# Replacements in a minibinder against a DUF1353 protein

The target is a DUF1353 domain-containing protein from Gammaproteobacteria.

Target sequence: MSNHGSFSEDPKTIWITDPDNPDRNMKLLEEFSYTDPNGRRWRAPKDSIINGASIPRPLWSSVGSPYTDDYRRASITHDVACNTSGVSRKEADVMFFHACRAGGCGLVQARILYAGVRIGAWASESLPKHSISSDKLLFREFISTPFNEELFLKGKLSDISNEMKGLSDDSSLEQLDEIIAHHLKV

Starting binder sequence: MLTEEQVELLRERAKGLGEGDQVMIEIILQINEEGKMTKSLLKKFASFSNDLEEALKDVIENFQ

Folding the sequences together gives this model.
Amino acid sequence: MSNHGSFSEDPKTIWITDPDNPDRNMKLLEEFSYTDPNGRRWRAPKDSIINGASIPRPLWSSVGSPYTDDYRRASITHDVACNTSGVSRKEADVMFFHACRAGGCGLVQARILYAGVRIGAWASESLPKHSISSDKLLFREFISTPFNEELFLKGKLSDISNEMKGLSDDSSLEQLDEIIAHHLKV
Amino acid sequence: MLTEEQVELLRERAKGLGEGDQVMIEIILQINEEGKMTKSLLKKFASFSNDLEEALKDVIENFQ
Repeated sequence: MSNHGSFSEDPKTIWITDPDNPDRNMKLLEEFSYTDPNGRRWRAPKDSIINGASIPRPLWSSVGSPYTDDYRRASITHDVACNTSGVSRKEADVMFFHACRAGGCGLVQARILYAGVRIGAWASESLPKHSISSDKLLFREFISTPFNEELFLKGKLSDISNEMKGLSDDSSLEQLDEIIAHHLKV
Repeated sequence: MLTEEQVELLRERAKGLGEGDQVMIEIILQINEEGKMTKSLLKKFASFSNDLEEALKDVIENFQ
């Protein structure tokens, strides 16, 4: 029995092609769920749309696409959780770590993926798509250029990942959070 | 606007920062070079990490 919980049956999905958007989304054809180590069930209803937006797209070259087989299942429940009103982003991100482990990711990979979704949480808070504040618009203008965003996000992931190498296999998720918070206040 | 001394101070401090915060310092200097830096914007940058906050705090206090 995994200390990281369990998935329901294999997910059934189709790709959704959007000619105006080069990125593909998936649509869930049947309900899919993950039960975490505390017994909480994280449900993805039939017809849920999964887009992988929880990890910033510039990081996909570093951590892999959210559709990669070892953590694709975790990405399904995580994307749904992040788009569900009233769900704590931090709780969804903690669930994602355990779901990645349950899906077959090694500890080092799962820690890096966790850092990825925590950076995504920061980006969601700090780089909003819409703002009427002039300082936020100016900040987004400079950060959101493709070059600056990629360099910043990859640099942060590198900084966090390098420090996480000092953790033991027994290190707690709270210790990961301390490392992440040192490099990026989220 | 940052003074020339403040710009050089930030460039020197950046050498001791992680990769992500070095990028942030370069962005700060780019905004300043374009004449668009404000105290509010510096405080927003400082909010991103402990190391960046420490690197910017005296520059923020003295910003005119």

All structures and binding effects described here, however plausible, are computed rather than measured.

## Step 1: G20Q/I27F

Swapping in G20Q/I27F is predicted to leave a far weaker binder. In the starting design, binder Gly20 makes a backbone hydrogen bond to target Asp159, while Ile27, also on binder helix 2, rests against target Ile143 and Asn148. The variant has no reliable pose, perhaps because the larger side chains crowd this helix face. The starting sequence remains the working design.

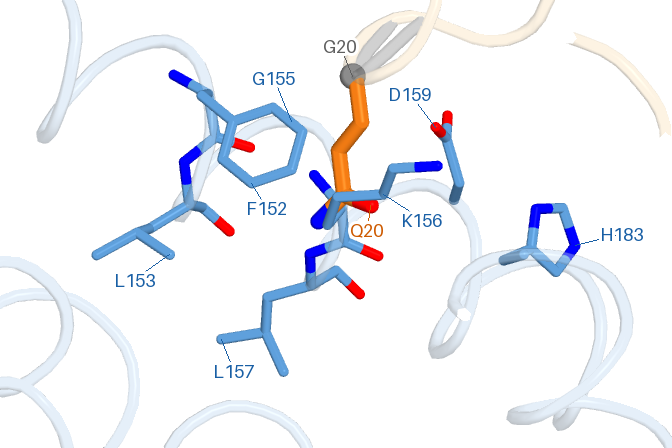
G20Q laid onto the earlier design's pose, with the old residue gray, the new one orange, and target residues including Phe152, Lys156 and Asp159 blue. Dashes in these pictures mark polar contacts in a single prediction; the description keeps to bonds found in a majority of the models.

## Step 2: G20Y/K44Y

There is reason to expect that G20Y/K44Y makes binding much weaker. Tyrosines replace the binder's Gly20 and its Lys44, which lies against target Phe139 from helix 3. No dependable complex emerges, possibly because a ring cannot fit where glycine approaches the target, and the pair is dropped.

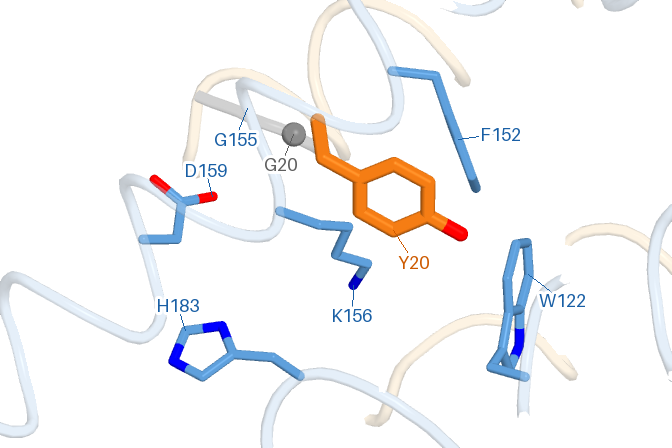
G20Y with target Phe152, Gly155, Lys156 and Asp159.

## Step 3: E19P/Q30E

Under E19P/Q30E, the modelled interaction is strongly disfavoured, and neither replacement is kept. Binder Glu19 lies against target Gly155 and makes a backbone hydrogen bond to Asp159, whereas proline only grazes both. Binder Gly20 also loses its bond to target Asp159, and binder Lys36 leaves target Phe142, although the new Glu30 retains glutamine's contact with that ring. Proline, which lacks an amide hydrogen, plausibly disrupts bonding at the start of helix 2.

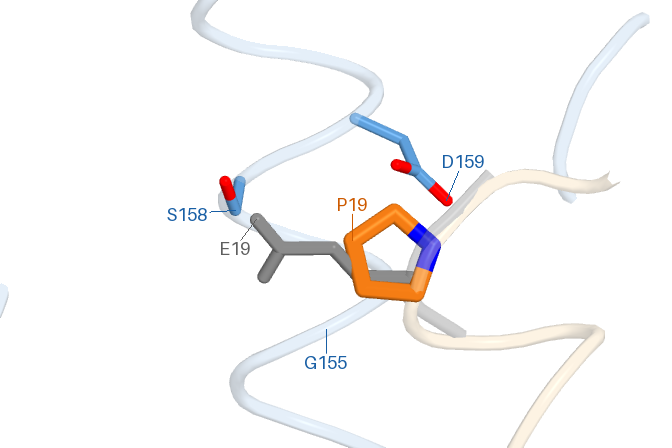
E19P with target Gly155, Ser158 and Asp159.

## Step 4: Q30S/S49M

If Q30S/S49M is applied, predicted binding falls sharply. In the working design, which stays unchanged, binder Gln30 touches target Phe142 and the binder's loop residue Ser49 touches target His183. Serine may be too short at the first site or methionine too bulky at the second, but the variant cannot be placed well enough to tell.

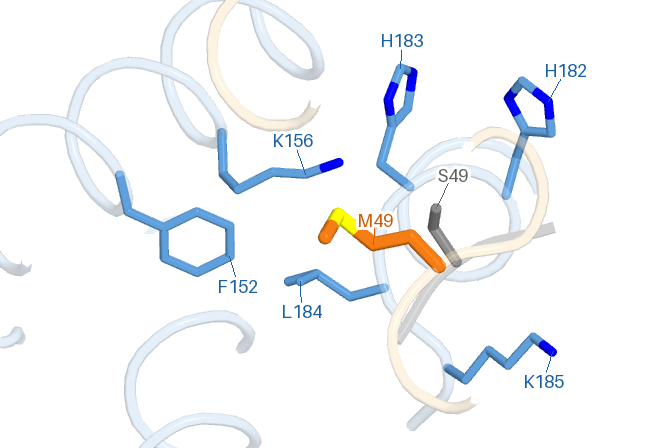
S49M with target Lys156, His182, His183 and Lys185.

## Step 5: G20W/N50T

Introducing G20W/N50T is expected to give a much weaker binder, and the pair is discarded. Binder Asn50, on helix 4, hydrogen-bonds to target Lys185 before the change, and no trustworthy pose is found afterwards. Crowding by tryptophan at position 20 is a likely cause, though threonine may contribute.

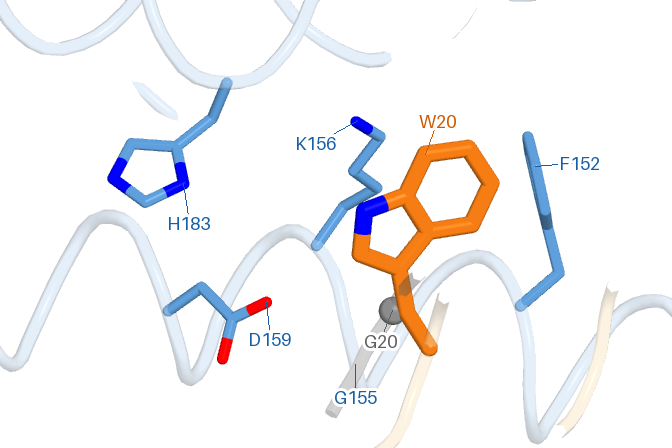
G20W with target Phe152, Lys156, Asp159 and His183.

## Step 6: E34D/S49A

E34D/S49A is expected to make binding neither stronger nor weaker. Binder Glu34 contacts target Phe142, which the shorter aspartate hardly reaches. At binder position 49, alanine trades serine's packing against target His183 for glancing contacts with Lys156, His183 and Lys185. Neither original contact appears essential, and the working design stands.

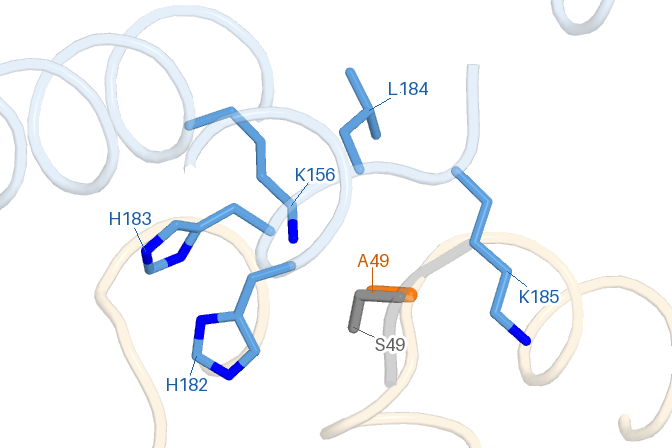
S49A with target Lys156, His183 and Lys185.

## Step 7: G18E/V23A

With G18E/V23A, the computed interaction is heavily disfavoured. The binder's loop residue Gly18 skims target Asp159, and its Val23 sits against target Leu151 and Phe152. Glutamate could repel the aspartate, and alanine would supply less hydrophobic surface. The variant has no credible pose to separate these explanations and is set aside.

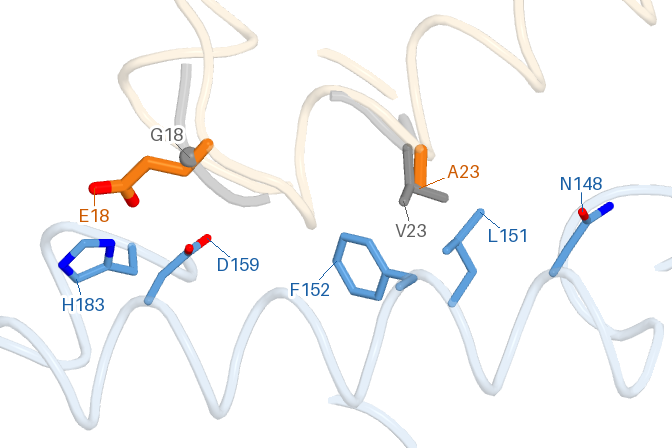
G18E/V23A with target Leu151, Phe152 and Asp159.

## Step 8: Q30E/A46G

If Q30E/A46G is applied, predicted binding stays about flat, so the pair is not adopted. Binder residue 30 still meets target Phe142, and binder residue 46 on helix 3 only brushes target Lys185 as either alanine or glycine. This tolerance of Q30E suggests that proline is the main liability in step 3.

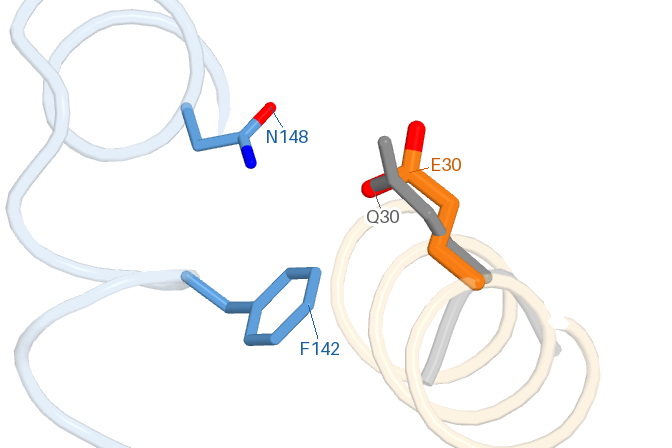
Q30E with target Phe142 and Asn148.

## Step 9: G20S/K44I

Swapping in G20S/K44I leaves a far weaker binder by prediction, and the working design is unchanged. The variant cannot be positioned reliably, leaving the fate of the original contacts with target Asp159 and Phe139 unknown. Even serine may be too large for binder position 20, although its effect is not separated from that of isoleucine.

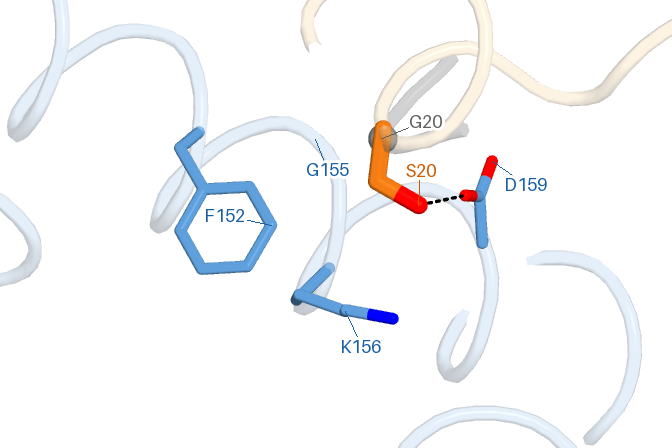
G20S with target Phe152, Gly155, Lys156 and Asp159.

## Step 10: I31V/N50F

There is reason to expect that I31V/N50F makes binding stronger. Binder Phe50 exchanges asparagine's hydrogen bond to target Lys185 for packing against His182 and Lys185, while binder Val31 loses isoleucine's steady contact with target Phe142. Covering a histidine and a lysine's aliphatic stem with an aromatic ring may outweigh these losses. Both replacements enter the working design.

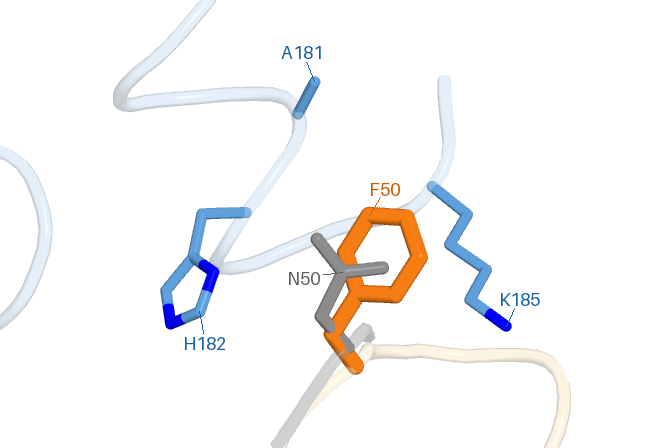
N50F with target Ala181, His182 and Lys185.

## Step 11: F48L/D51G

Under F48L/D51G, interaction is predicted to be strongly disfavoured, and the pair is dropped. Binder Phe48 contacts target Trp122 and forms a backbone-to-backbone hydrogen bond with Lys185. Leucine touches target Trp122 and Phe139 but lacks that bond. Binder Gly51 gives up aspartate's hydrogen bond to target His182 and may loosen helix 4. Together these changes probably undermine the hold on the target's C-terminal end.

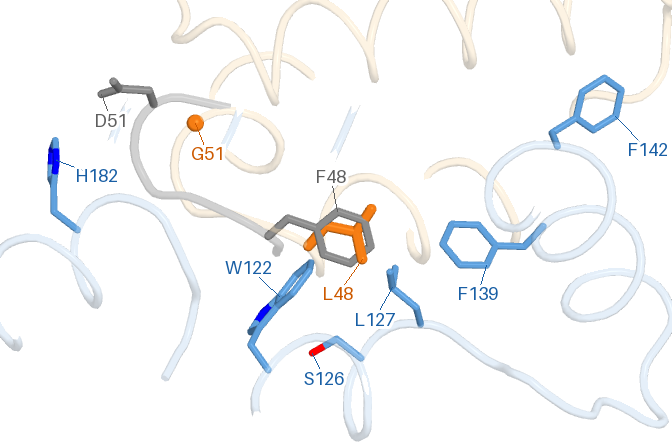
F48L/D51G with target Trp122, Phe139 and His182.

## Step 12: G20Q/D21Y

If G20Q/D21Y is applied, modelled binding drops steeply. The pair removes the charge behind binder Asp21's salt bridge to target Lys156 and again puts a side chain at binder position 20. Either could explain the lack of a convincing pose, and neither is retained.

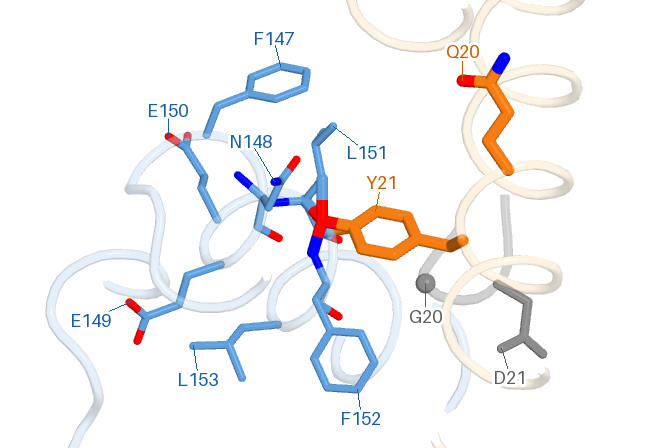
G20Q/D21Y with target Asn148, Leu151 and Phe152.

## Step 13: L41M/K44F

Swapping in L41M/K44F is predicted to leave an about equally good binder. On binder helix 3, Leu41 touches target Leu138, and methionine adds Asp135 and Phe139. Binder Lys44 has no stable contact in the current working design, whereas phenylalanine reaches target Lys136 and Phe139. Binder Met24 also gains target Phe139. The broader contact brings no evident benefit, and the pair is not kept.

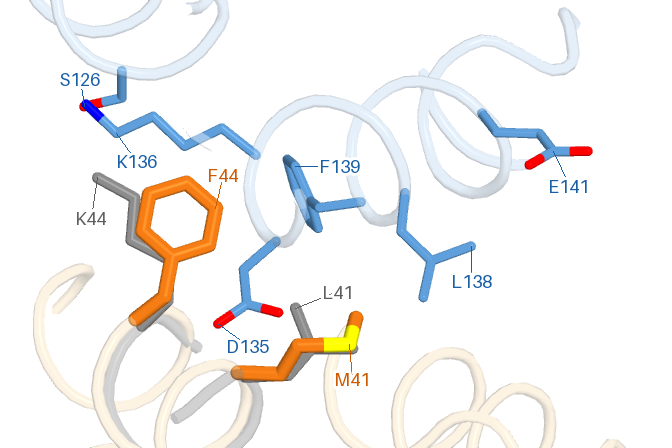
L41M/K44F with target Asp135, Lys136, Leu138 and Phe139.

## Step 14: Q30T/E53W

Q30T/E53W can be expected to weaken binding and is not carried forward. In the working design, binder Gln30 only grazes target Asn148, while Glu53 on binder helix 4 forms a salt bridge with target Lys185. Neither new residue holds a lasting contact, and the lost charge pair seems the likelier cost.

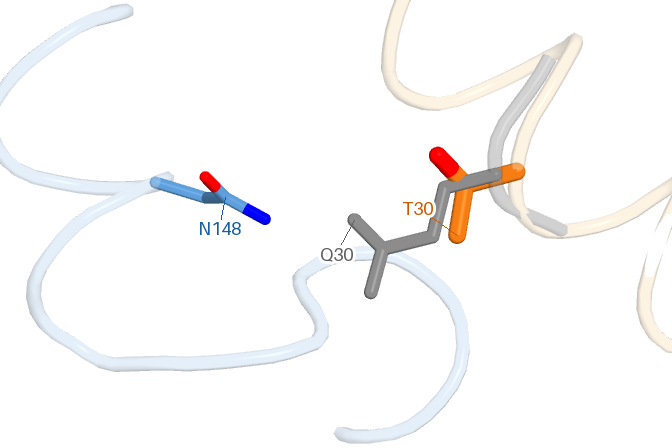
Q30T with target Asn148.

## Step 15: E19R/K44N

Under E19R/K44N, the computed interaction is disfavoured, so the working design stands. Binder Arg19 keeps the contact with target Gly155 and the backbone bond to Asp159, and it removes a like-charge pairing with that aspartate. However, it loses glutamate's hydrogen bond to target Ser158. Binder Asn44 skims target Asp135 and Phe139, and binder Ile27 gains target Ile143. These mixed changes do not clearly explain the decline.

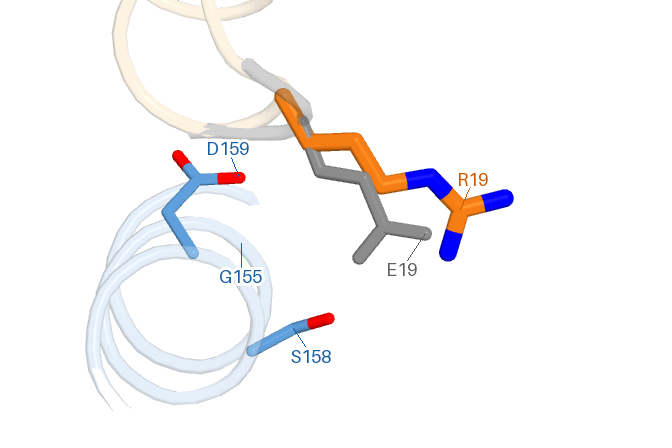
E19R with target Gly155, Ser158 and Asp159.

## Step 16: K44L/S49A

If K44L/S49A is applied, predicted binding goes up, and both replacements join the working design. Unlike the lysine, binder Leu44 settles against target Asp135 and Lys136. Binder Met24, Ile27 and Leu41 gain contacts with target Phe139, Ile143 and Asp135, respectively. Binder Ala49 only brushes target His183, where serine packed, and nearby residues. Because S49A is part of a neutral pair in step 6, leucine is the likelier contributor, though it is not tested alone.

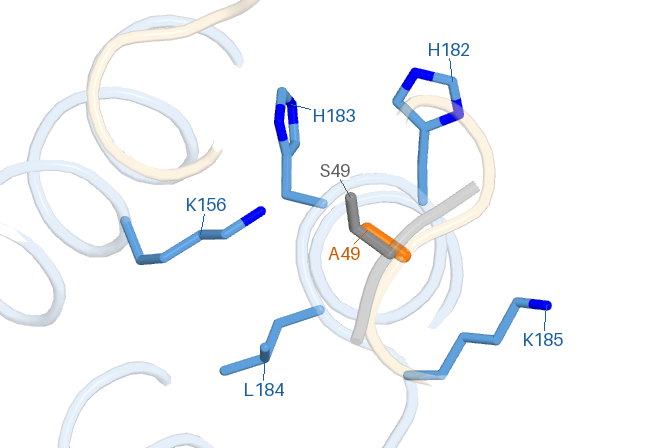
S49A with target Lys156, His182, His183, Leu184 and Lys185.

## Step 17: E26K/D58P

Introducing E26K/D58P is predicted to give a stronger binder, which becomes the working design. Binder positions 26 on helix 2 and 58 on helix 4 have no persistent target contact before or after, so contacts do not explain the gain. An indirect effect of charge or helix shape is possible.

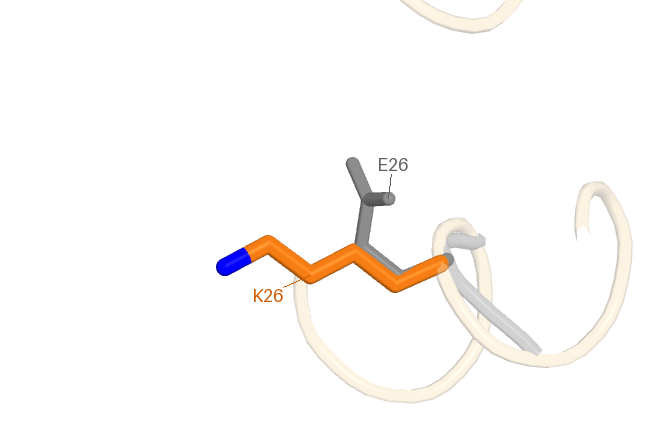
E26K, with no target residue near enough to be drawn.

## Step 18: V31T/E53D

There is reason to expect that V31T/E53D makes binding far weaker, and it is discarded. Binder Val31 by now rests against target Phe142, which the more polar threonine scarcely reaches. Binder Asp53 preserves the salt bridge to target Lys185, but binder Gln30 and Phe50 lose their packing against target Phe142 and His182, respectively. Added polarity, a shorter bridging side chain or both may unsettle the fit.

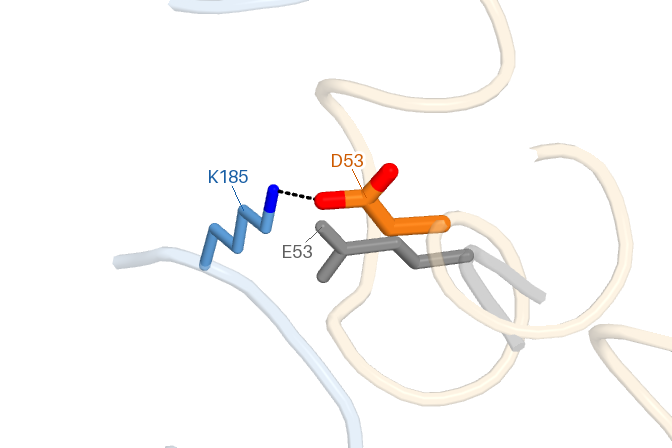
E53D with target Lys185.

## The final design: E26K/I31V/K44L/S49A/N50F/D58P

The best design is the one from step 17. It has a confidently modelled interface and is predicted to bind far better than the starting design.

Final binder sequence: MLTEEQVELLRERAKGLGEGDQVMIKIILQVNEEGKMTKSLLKLFASFAFDLEEALKPVIENFQ

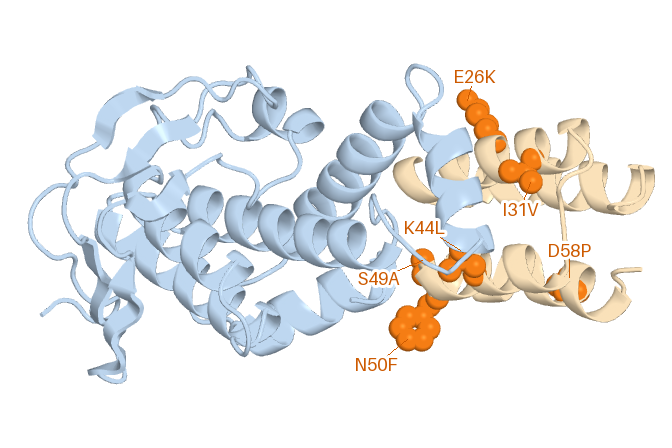
The whole final complex, with the target pale blue, the binder pale orange and side chains that differ from the start as orange spheres.

## What the target wants from a binder

On binder helix 2, the predictions favour Glu19 and Gly20 for backbone bonds to target Asp159, and an acidic Asp21 opposite target Lys156. They also favour nonpolar side chains at binder positions 23, 24, 27, 31, 41 and 45, covering target Leu138, Phe139, Phe142, Ile143, Leu151 and Phe152. Alongside these, binder Leu44 lies against target Asp135 and Lys136, while binder Lys36 and Ser40 make polar links to target Glu141 and Asp135.

Near the target's C-terminus, the favoured arrangement has aromatic residues at binder positions 48 and 50 and glutamate at 53. All engage target Lys185, with binder Phe48 also reaching target Trp122 and Phe139.

Because replacements come in pairs, the cautions are inferences. The most consistent is to keep binder Gly20, since every variant that replaces it has far weaker predicted binding. The predictions also argue against proline at binder position 19, smaller or more polar residues at 23 and 31, and giving up the hydrogen bonds and salt bridge at the target's C-terminal end without compensating packing.